# Side-chain replacements in a minibinder against CutA

The target is the divalent-cation tolerance protein CutA.

Target sequence: MQVVLTTCPINEAEKLRESLLKEKLAACALIIPMKESKFLWEGKIDCAEESLLVFKTQKKLAGKLFQRIKDIHPYDIPFIAEVDVKKVNESYERWLNKVLAK

Starting binder sequence: GTKIKVKLEKDKEGNVIVTVSVNGEEKSFIVPKDGKKRKYAVSLFFYFPKKNRYLVVTSKNVRKILEESKSLKEAEEKLLKLVEKKSKEIEQ

The predicted pose of the binder on its target:
Amino acid sequence: MQVVLTTCPINEAEKLRESLLKEKLAACALIIPMKESKFLWEGKIDCAEESLLVFKTQKKLAGKLFQRIKDIHPYDIPFIAEVDVKKVNESYERWLNKVLAK
Amino acid sequence: GTKIKVKLEKDKEGNVIVTVSVNGEEKSFIVPKDGKKRKYAVSLFFYFPKKNRYLVVTSKNVRKILEESKSLKEAEEKLLKLVEKKSKEIEQ
């Protein structure tokens, strides 16, 4: 299985999660609230109120999920990262495969 | 089948108010004159239950159209075509 990460505005997180779960591109999605992010922008430190989204999906769907997040993401330059999962317990992987097969 | 309406209008500060209607469901957001601030980043989601798919219009989509257009009217026409294209891709 794979994990796909993205950061987005707090008020956009639920819409992104709901749509990607409903389209069956991921079996599970977490929203992790953050205090704020800080980043370099045009020579200054800027900040944003964001959440971290953690999507769990099949290896074969990870590319499609990544591209779909890129297409629907509200940011011009979003952070989106695919993380290879070295090992996951069998029962969780069987559940994940079952819910995404339909 | 799918009924799509779009409207672009400027406010007093030069921001663009974007309105999109898909099958009678209307949603809007503002594209700021600066256009770079994350707090104004928005995605509009319209659900197509028969296809279990969302039609999504982003502030990024509209900003790019505005940059490529010579007038607000031209931008509005391009946005309508974009949303119609997305609708046809879903309905296939």
């Amino acid at each position: 299985m794979q994990v796909v990460l993205t950061t987005c505005p707090i008020n956009e997180a639920e819409k992104l999660r709901e749509s990607l779960l409903k389209e069956k591109l991921a079996a599970c999605a977490l929203i992790i609230p953050m205090k704020e992010s800080k980043f370099l922008w045009e020579g200054k430190i800027d900040c944003a109120e964001e959440s971290l989204l953690v999507f769990k999906t099949q290896k074969k769907l990870a590319g499609k999920l990544f591209q779909r997040i890129k297409d629907i993401h509200p940011y011009d330059i979003p952070f989106i990262a695919e993380v290879d999962v070295k090992k996951v317990n069998e029962s969780y992987e069987r559940w994940l495969n079952k819910v995404l097969a339909k | 089948g799918t009924k799509i309406k779009v409207k672009l209008e400027k406010d007093k500060e030069g921001n663009v108010i974007v309105t999109v209607s898909v099958n009678g469901e209307e949603k809007s957001f503002i594209v700021p004159k600066d256009g770079k601030k994350r707090k104004y980043a928005v995605s509009l989601f319209f659900y197509f239950p028969k296809k279990n798919r969302y039609l999504v219009v982003t502030s990024k989509n509209v900003r790019k159209i505005l940059e490529e257009s010579k007038s607000l009217k031209e931008a509005e026409e391009k946005l309508l075509k974009l949303v119609e294209k997305k609708s046809k891709e879903i309905e296939q």

All structures and binding effects described here come from computational prediction rather than measurement.

## The periphery

The first design makes two replacements in the starting binder, K37P and E68S. The predicted outcome for binding is an improvement. Neither loop position 37 nor helix position 68 holds a steady contact with CutA, before or after. Nearby, however, binder Lys36 gains a salt bridge to target Asp46, and binder Val42 settles against target Glu12. Proline may favor a useful loop shape, although its effect cannot be separated from the serine's. This design becomes the current lead.

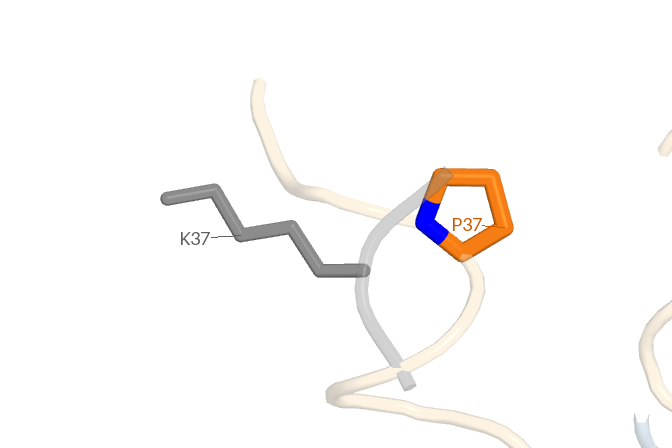
K37P, with no target residue near enough to draw; close-ups show old side chains in gray, new ones in orange and target residues in blue. Each close-up shows one of several predicted models, with close polar atoms joined by dashes; a bond that most other predictions lack is treated as absent in the text.

## The strands and their flanking residues

Compared with the current lead, the design carrying R53Q and Y54L is predicted to bind far worse. In the lead's fifth strand, Tyr54 lies against target Ser19, Lys22 and Glu23 and makes backbone hydrogen bonds to Glu23 and Arg68. The variant cannot be placed reliably. Losing the broad aromatic ring may outweigh any relief from removing binder Arg53's positive charge beside target Arg68.

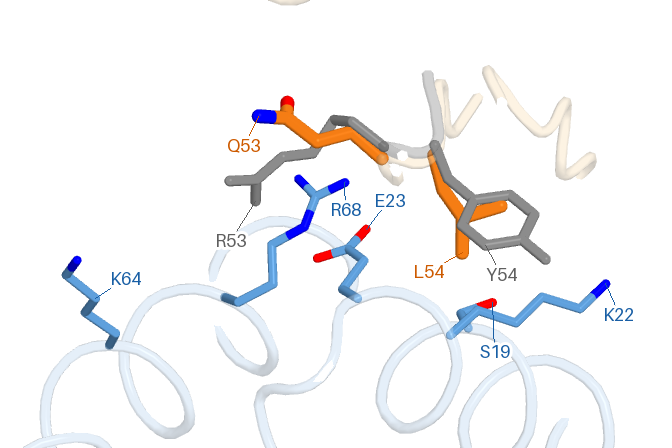
R53Q and Y54L with target Ser19, Lys22, Glu23 and Arg68.

The modelled interaction between CutA and the F45Y, S59I variant suffers greatly. Binder Phe45, in the fourth strand, touches target Lys15, Leu16, Ser19 and Ile72. Tyrosine loses both hydrophobic partners, Leu16 and Ile72, suggesting that its added hydroxyl fits poorly, and binder Ser43 loses its hydrogen bond to the Ile72 backbone. Either residue at helix position 59 only grazes target Pro74.

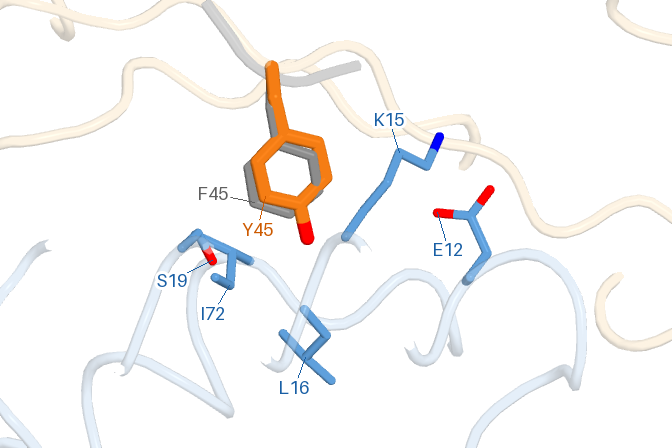
F45Y with target Lys15, Leu16, Ser19 and Ile72.

If the binder takes on V42N and S43V, its engagement with the target is expected to be severely impaired. In the lead, Val42 rests on target Glu12, while Ser43 hydrogen-bonds through its backbone to target Glu12 and Lys15 and through its hydroxyl to the Ile72 backbone. Valine lacks that hydroxyl, a plausible cost, but no dependable model of this complex emerges to confirm it.

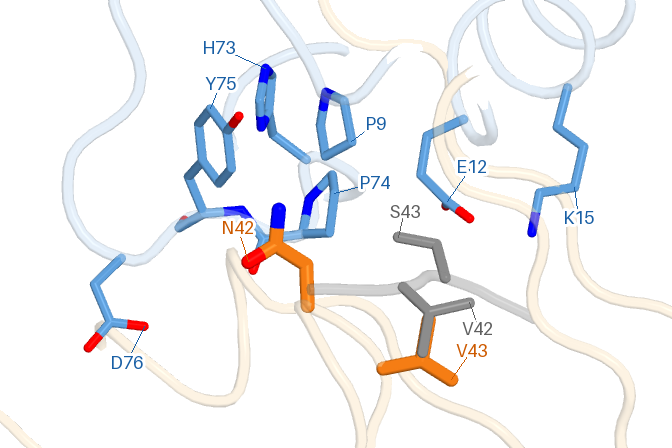
V42N and S43V overlaid on the lead's pose, near target Glu12, Lys15 and Pro74.

The next design introduces V42I and R63E, and the computed result is a decline in binding. Ile42 keeps valine's contact with target Glu12. In the binder's first helix, Glu63 gives up arginine's salt bridge to target Asp76. The charge reversal is the likelier cause, even though binder Lys64 now pairs with Asp76 instead.

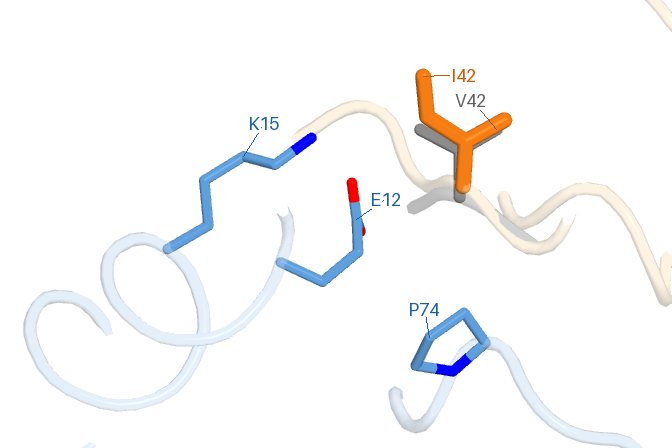
V42I with target Glu12, Lys15 and Pro74.

Against the current lead, A41V with T58M gives much poorer predicted binding. Binder Ala41 sits in a loop against target Pro74 and Tyr75; valine leaves both and merely brushes Glu12, as though short of room. In the fifth strand, Met58 keeps threonine's contact with target Ile72 and adds His73. Meanwhile, binder Ser43 loses its bond to Ile72 and binder Phe45 parts from target Leu16, suggesting that the added bulk shifts the interface.

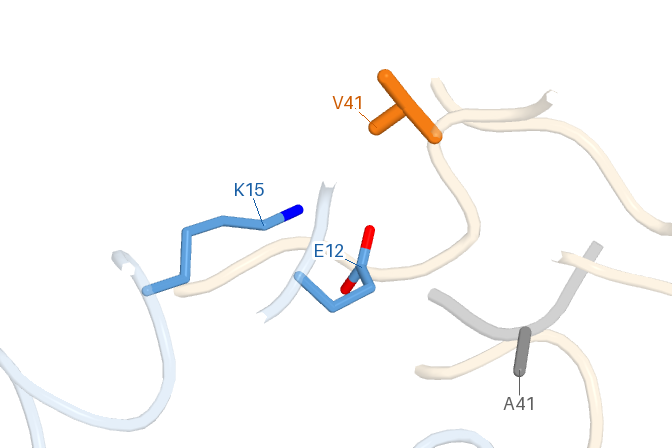
A41V near target Glu12 and Lys15, with the old binder overlaid on the new pose.

With F45H and Y54F, the predicted interaction benefits. Binder His45 still touches target Lys15 and Leu16, gives up Ile72, and makes a hydrogen bond to Ser19 that phenylalanine's ring cannot. Binder Phe54 preserves all the tyrosine's contacts, so the hydroxyl appears dispensable.

Elsewhere, the binder's Ser43 side chain switches its hydrogen bond from target Ile72 to Glu12, and binder Arg53 and Thr58 meet target Arg68 and Pro74, respectively. Histidine's compact, polar ring is an attractive explanation, but neither replacement is tested alone. Both join K37P and E68S in the new current lead.

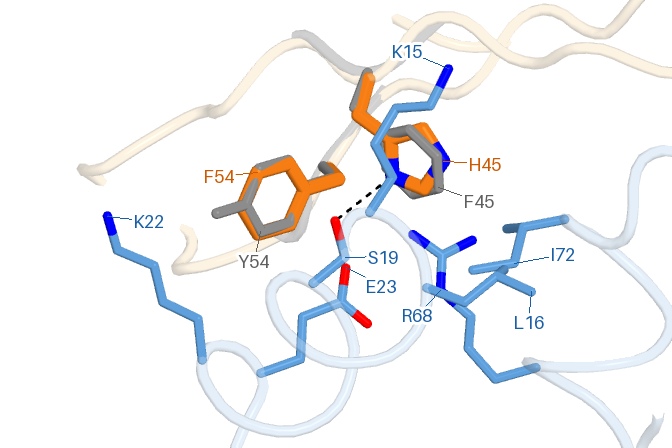
F45H and Y54F with target Lys15, Leu16, Ser19, Lys22, Glu23 and Arg68.

## The charged and polar flanks

Should the binder acquire K36E and Y47S, its engagement is predicted to weaken sharply. Loop residue 36 trades its salt bridge with target Asp46 for contact with target Phe39 and Trp41. In the fourth strand, Tyr47 lies against target Lys22, which the short serine no longer holds. New contacts from binder Pro37 to Trp41 and from binder Ser59 to the target's Pro74 backbone apparently do not compensate.

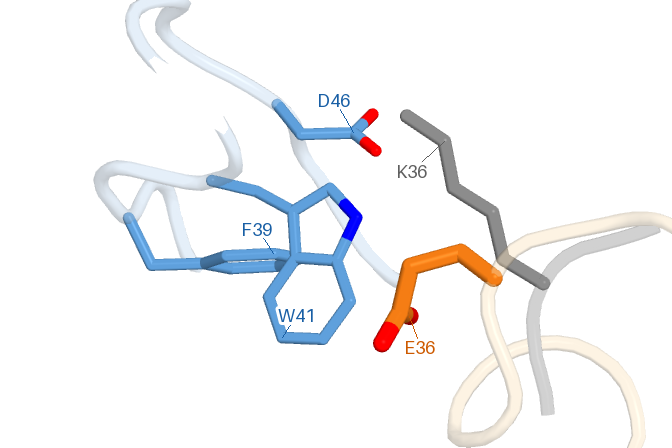
K36E with target Phe39, Trp41 and Asp46.

The replacements R38V and K60T bring a steep decline in predicted binding. In the lead, loop residue Arg38 lies against target Phe39 and Tyr75 and forms a salt bridge with Glu50. Binder Lys60, in the first helix, hydrogen-bonds to the backbone of target His73 and Tyr75 and touches Tyr75 and Asp76. Short, neutral side chains probably cannot reproduce these links, though the variant's placement is uncertain.

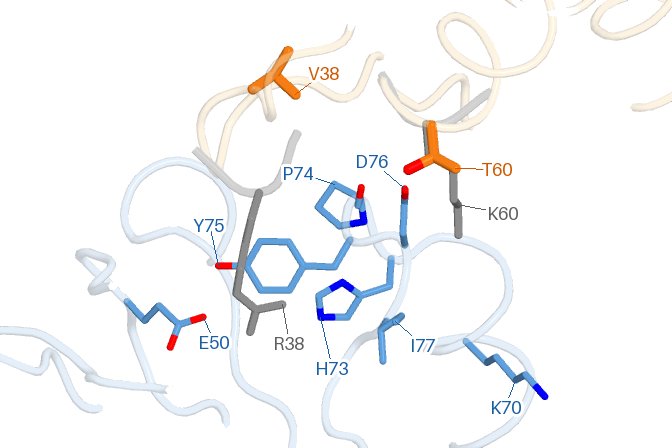
R38V and K60T overlaid on the lead's pose, near target Glu50, His73, Tyr75 and Asp76.

Relative to the current lead, a design with N52V and K60A is computed to bind far worse. Valine cannot make the side-chain hydrogen bond from binder Asn52, in the fifth strand, to the backbone of target Lys22. Alanine removes the amino group that reaches the backbone of target His73 and Tyr75. With no trustworthy bound structure, either loss could be responsible.

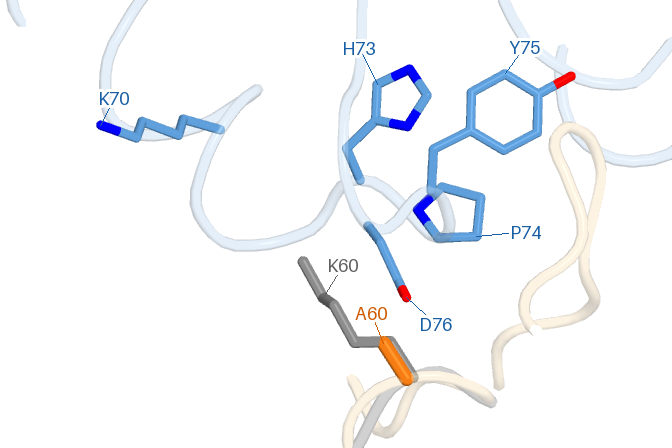
K60A overlaid on the lead's pose, near target His73, Pro74, Tyr75 and Asp76.

The modelled interaction of the Y47F, N52K variant with CutA is essentially unaffected. Binder Phe47 keeps the ring contact with target Lys22, while binder Lys52 loses asparagine's hydrogen bond and only skims Lys22 and Glu23. That bond thus seems expendable, pointing to K60A as the larger problem in the preceding design. The current lead is retained.

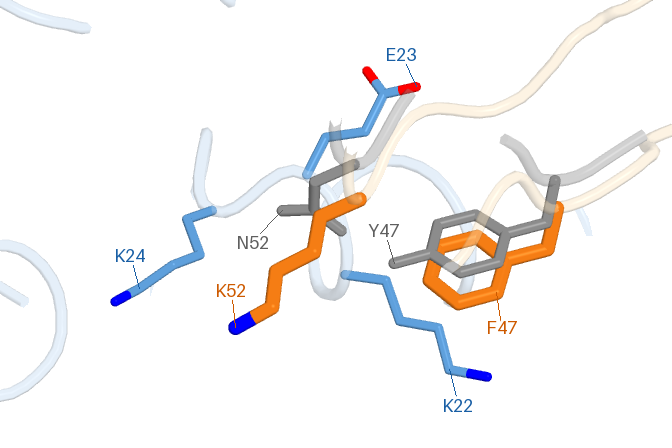
Y47F and N52K with target Lys22, Glu23 and Lys24.

If the binder takes on R38H and S43N, its engagement is expected to be greatly impaired. Histidine, shorter than arginine and mostly neutral, is unlikely to keep the salt bridge to target Glu50. Asparagine may crowd the spot where binder Ser43 bonds to target Glu12 and Lys15. Both ideas remain inferences, since the variant finds no convincing position on CutA.

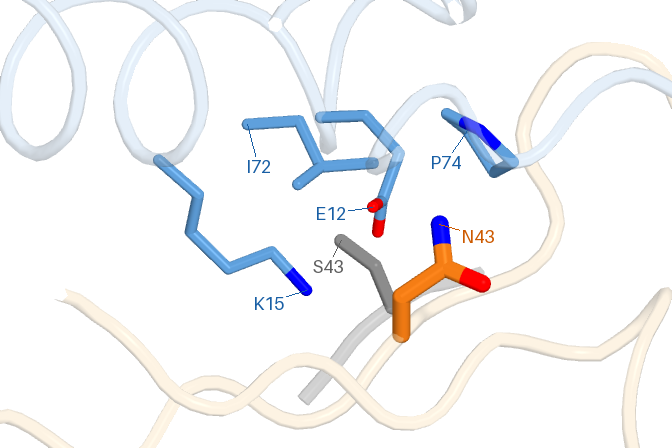
S43N overlaid on the lead's pose, near target Glu12, Lys15 and Ile72.

Another design combines R38N and R53W, with no appreciable change in predicted binding. Binder Asn38 loses target Glu50 and Phe39 but keeps Tyr75 and hydrogen-bonds to the Asp76 backbone. Binder Trp53 removes the like-charge pairing with target Arg68 and spreads across Glu23, Leu25 and Arg68. Gains may balance losses here, and neither replacement is carried forward.

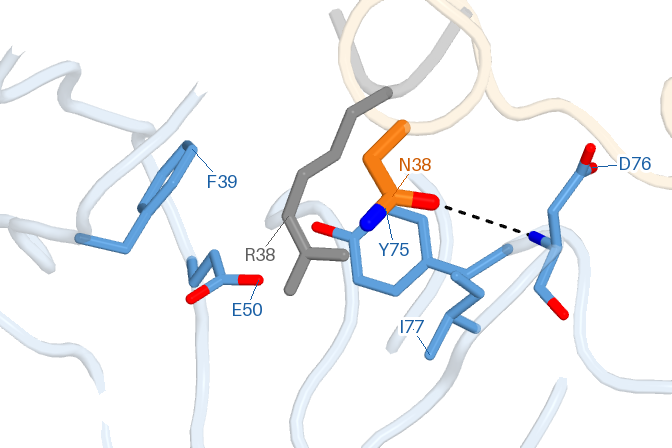
R38N with target Phe39, Glu50, Tyr75 and Asp76.

## The strand face and adjoining loop

Set beside the current lead, the R38D, F54L design has far worse predicted binding. Aspartate would put a negative charge near target Glu50, arginine's former partner, and leucine removes the flat ring covering target Ser19, Lys22 and Glu23. Like the earlier Leu54 variant, this one lacks a reliable bound arrangement. That suggests a preference for an aromatic residue, although each carries a second replacement.

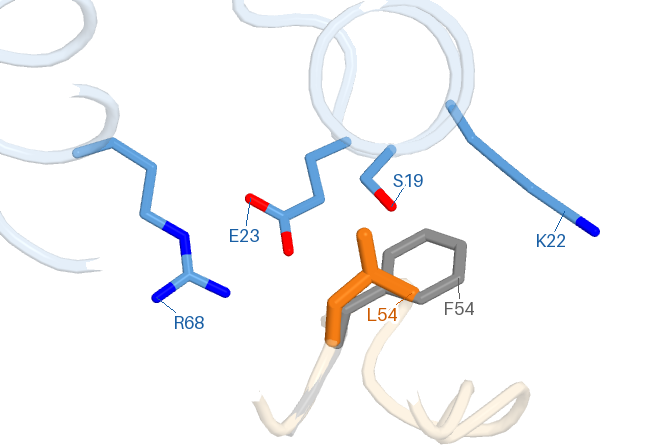
F54L overlaid on the lead's pose, near target Ser19, Lys22, Glu23 and Arg68.

With K39F and T58M, the computed interaction suffers. Binder loop residue 39 exchanges a salt bridge to target Asp46 for packing against Asp46 and Ala48. Binder Met58 keeps threonine's contact with target Pro74 and adds Ile72, but binder Lys60 loses touch with target Asp76. Both Met58 designs fall behind despite the longer reach, so extra contact need not mean a better fit.

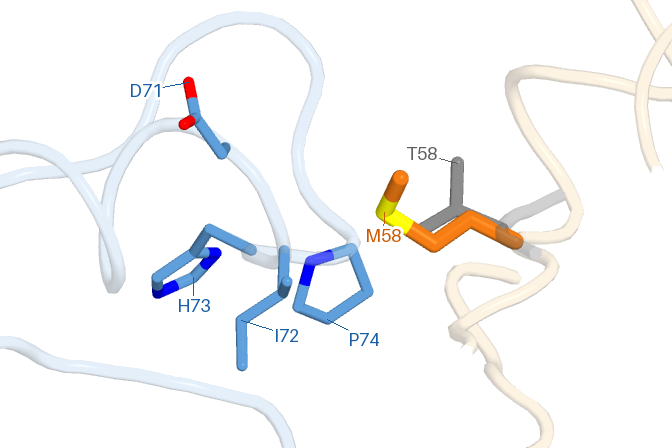
T58M with target Ile72, His73 and Pro74.

Given V42S and H45T, the binder is expected to engage CutA less well. Ser42 turns valine's packing on target Glu12 into a hydrogen bond, and binder Phe54 picks up target Glu18. Binder Thr45, however, reaches only target Lys15. Losing histidine's contact with Leu16 and its hydrogen bond to Ser19 probably outweighs those gains.

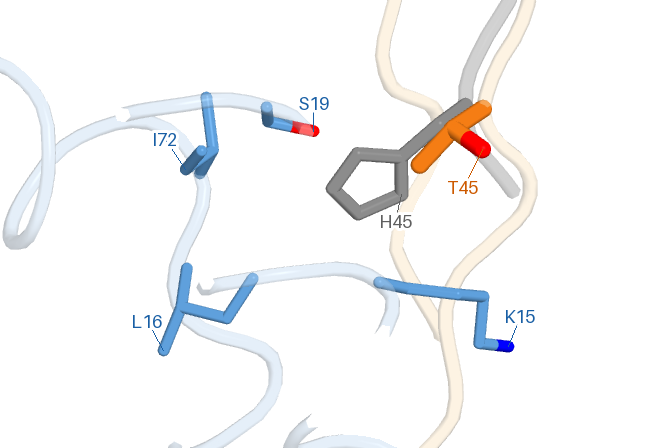
H45T with target Lys15, Leu16, Ser19 and Ile72.

The binder receives A41I and H45N, and the predicted outcome is a large decline in binding. Isoleucine adds branched bulk where alanine fits against target Pro74 and Tyr75, echoing A41V. Asparagine can form hydrogen bonds but lacks the ring that histidine lays against target Lys15 and Leu16. The modelled complex is too uncertain to show which matters more.

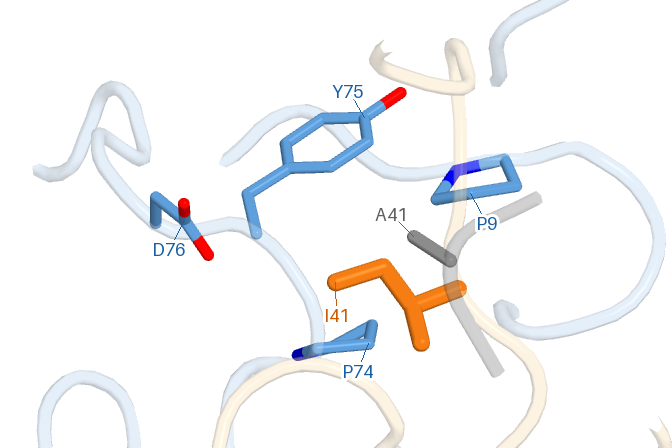
A41I overlaid on the lead's pose, near target Pro9, Pro74, Tyr75 and Asp76.

## The whole interface

The best design overall carries K37P, F45H, Y54F and E68S, and is predicted to bind far better than the starting binder, with a confidently modelled interface.

Final binder sequence: GTKIKVKLEKDKEGNVIVTVSVNGEEKSFIVPKDGKPRKYAVSLHFYFPKKNRFLVVTSKNVRKILESSKSLKEAEEKLLKLVEKKSKEIEQ

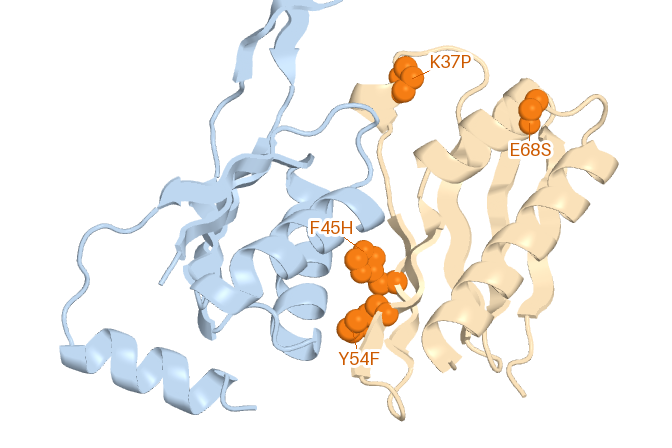
The final complex, with CutA in pale blue, the binder in pale orange and side chains that differ from the start as orange spheres.

Because the replacements come in pairs, preferences at single positions are inferred. Along the CutA helix running from Glu12 to Glu23, the predictions favor three binder rings: histidine at 45, reaching target Leu16 and Ser19, and phenylalanine or tyrosine at 47 and 54, beside target Lys22. They also favor small binder residues nearby, with Ala41 against target Pro74 and Tyr75, and Ser43 bonded to target Glu12 and Lys15.

Around this center, the predictions favor long, positive side chains facing the target's acidic ones: binder Lys36 and Lys39 for Asp46, Arg38 for Glu50, and Lys60 and Arg63 for Asp76 and its loop. Binder positions 52 and 53 appear more forgiving, and Asn38 is tolerated alongside Trp53. The changes they disfavor are otherwise removing or reversing those positive charges, enlarging positions 41, 43 or 58, placing tyrosine at 45, and giving up any of the three rings.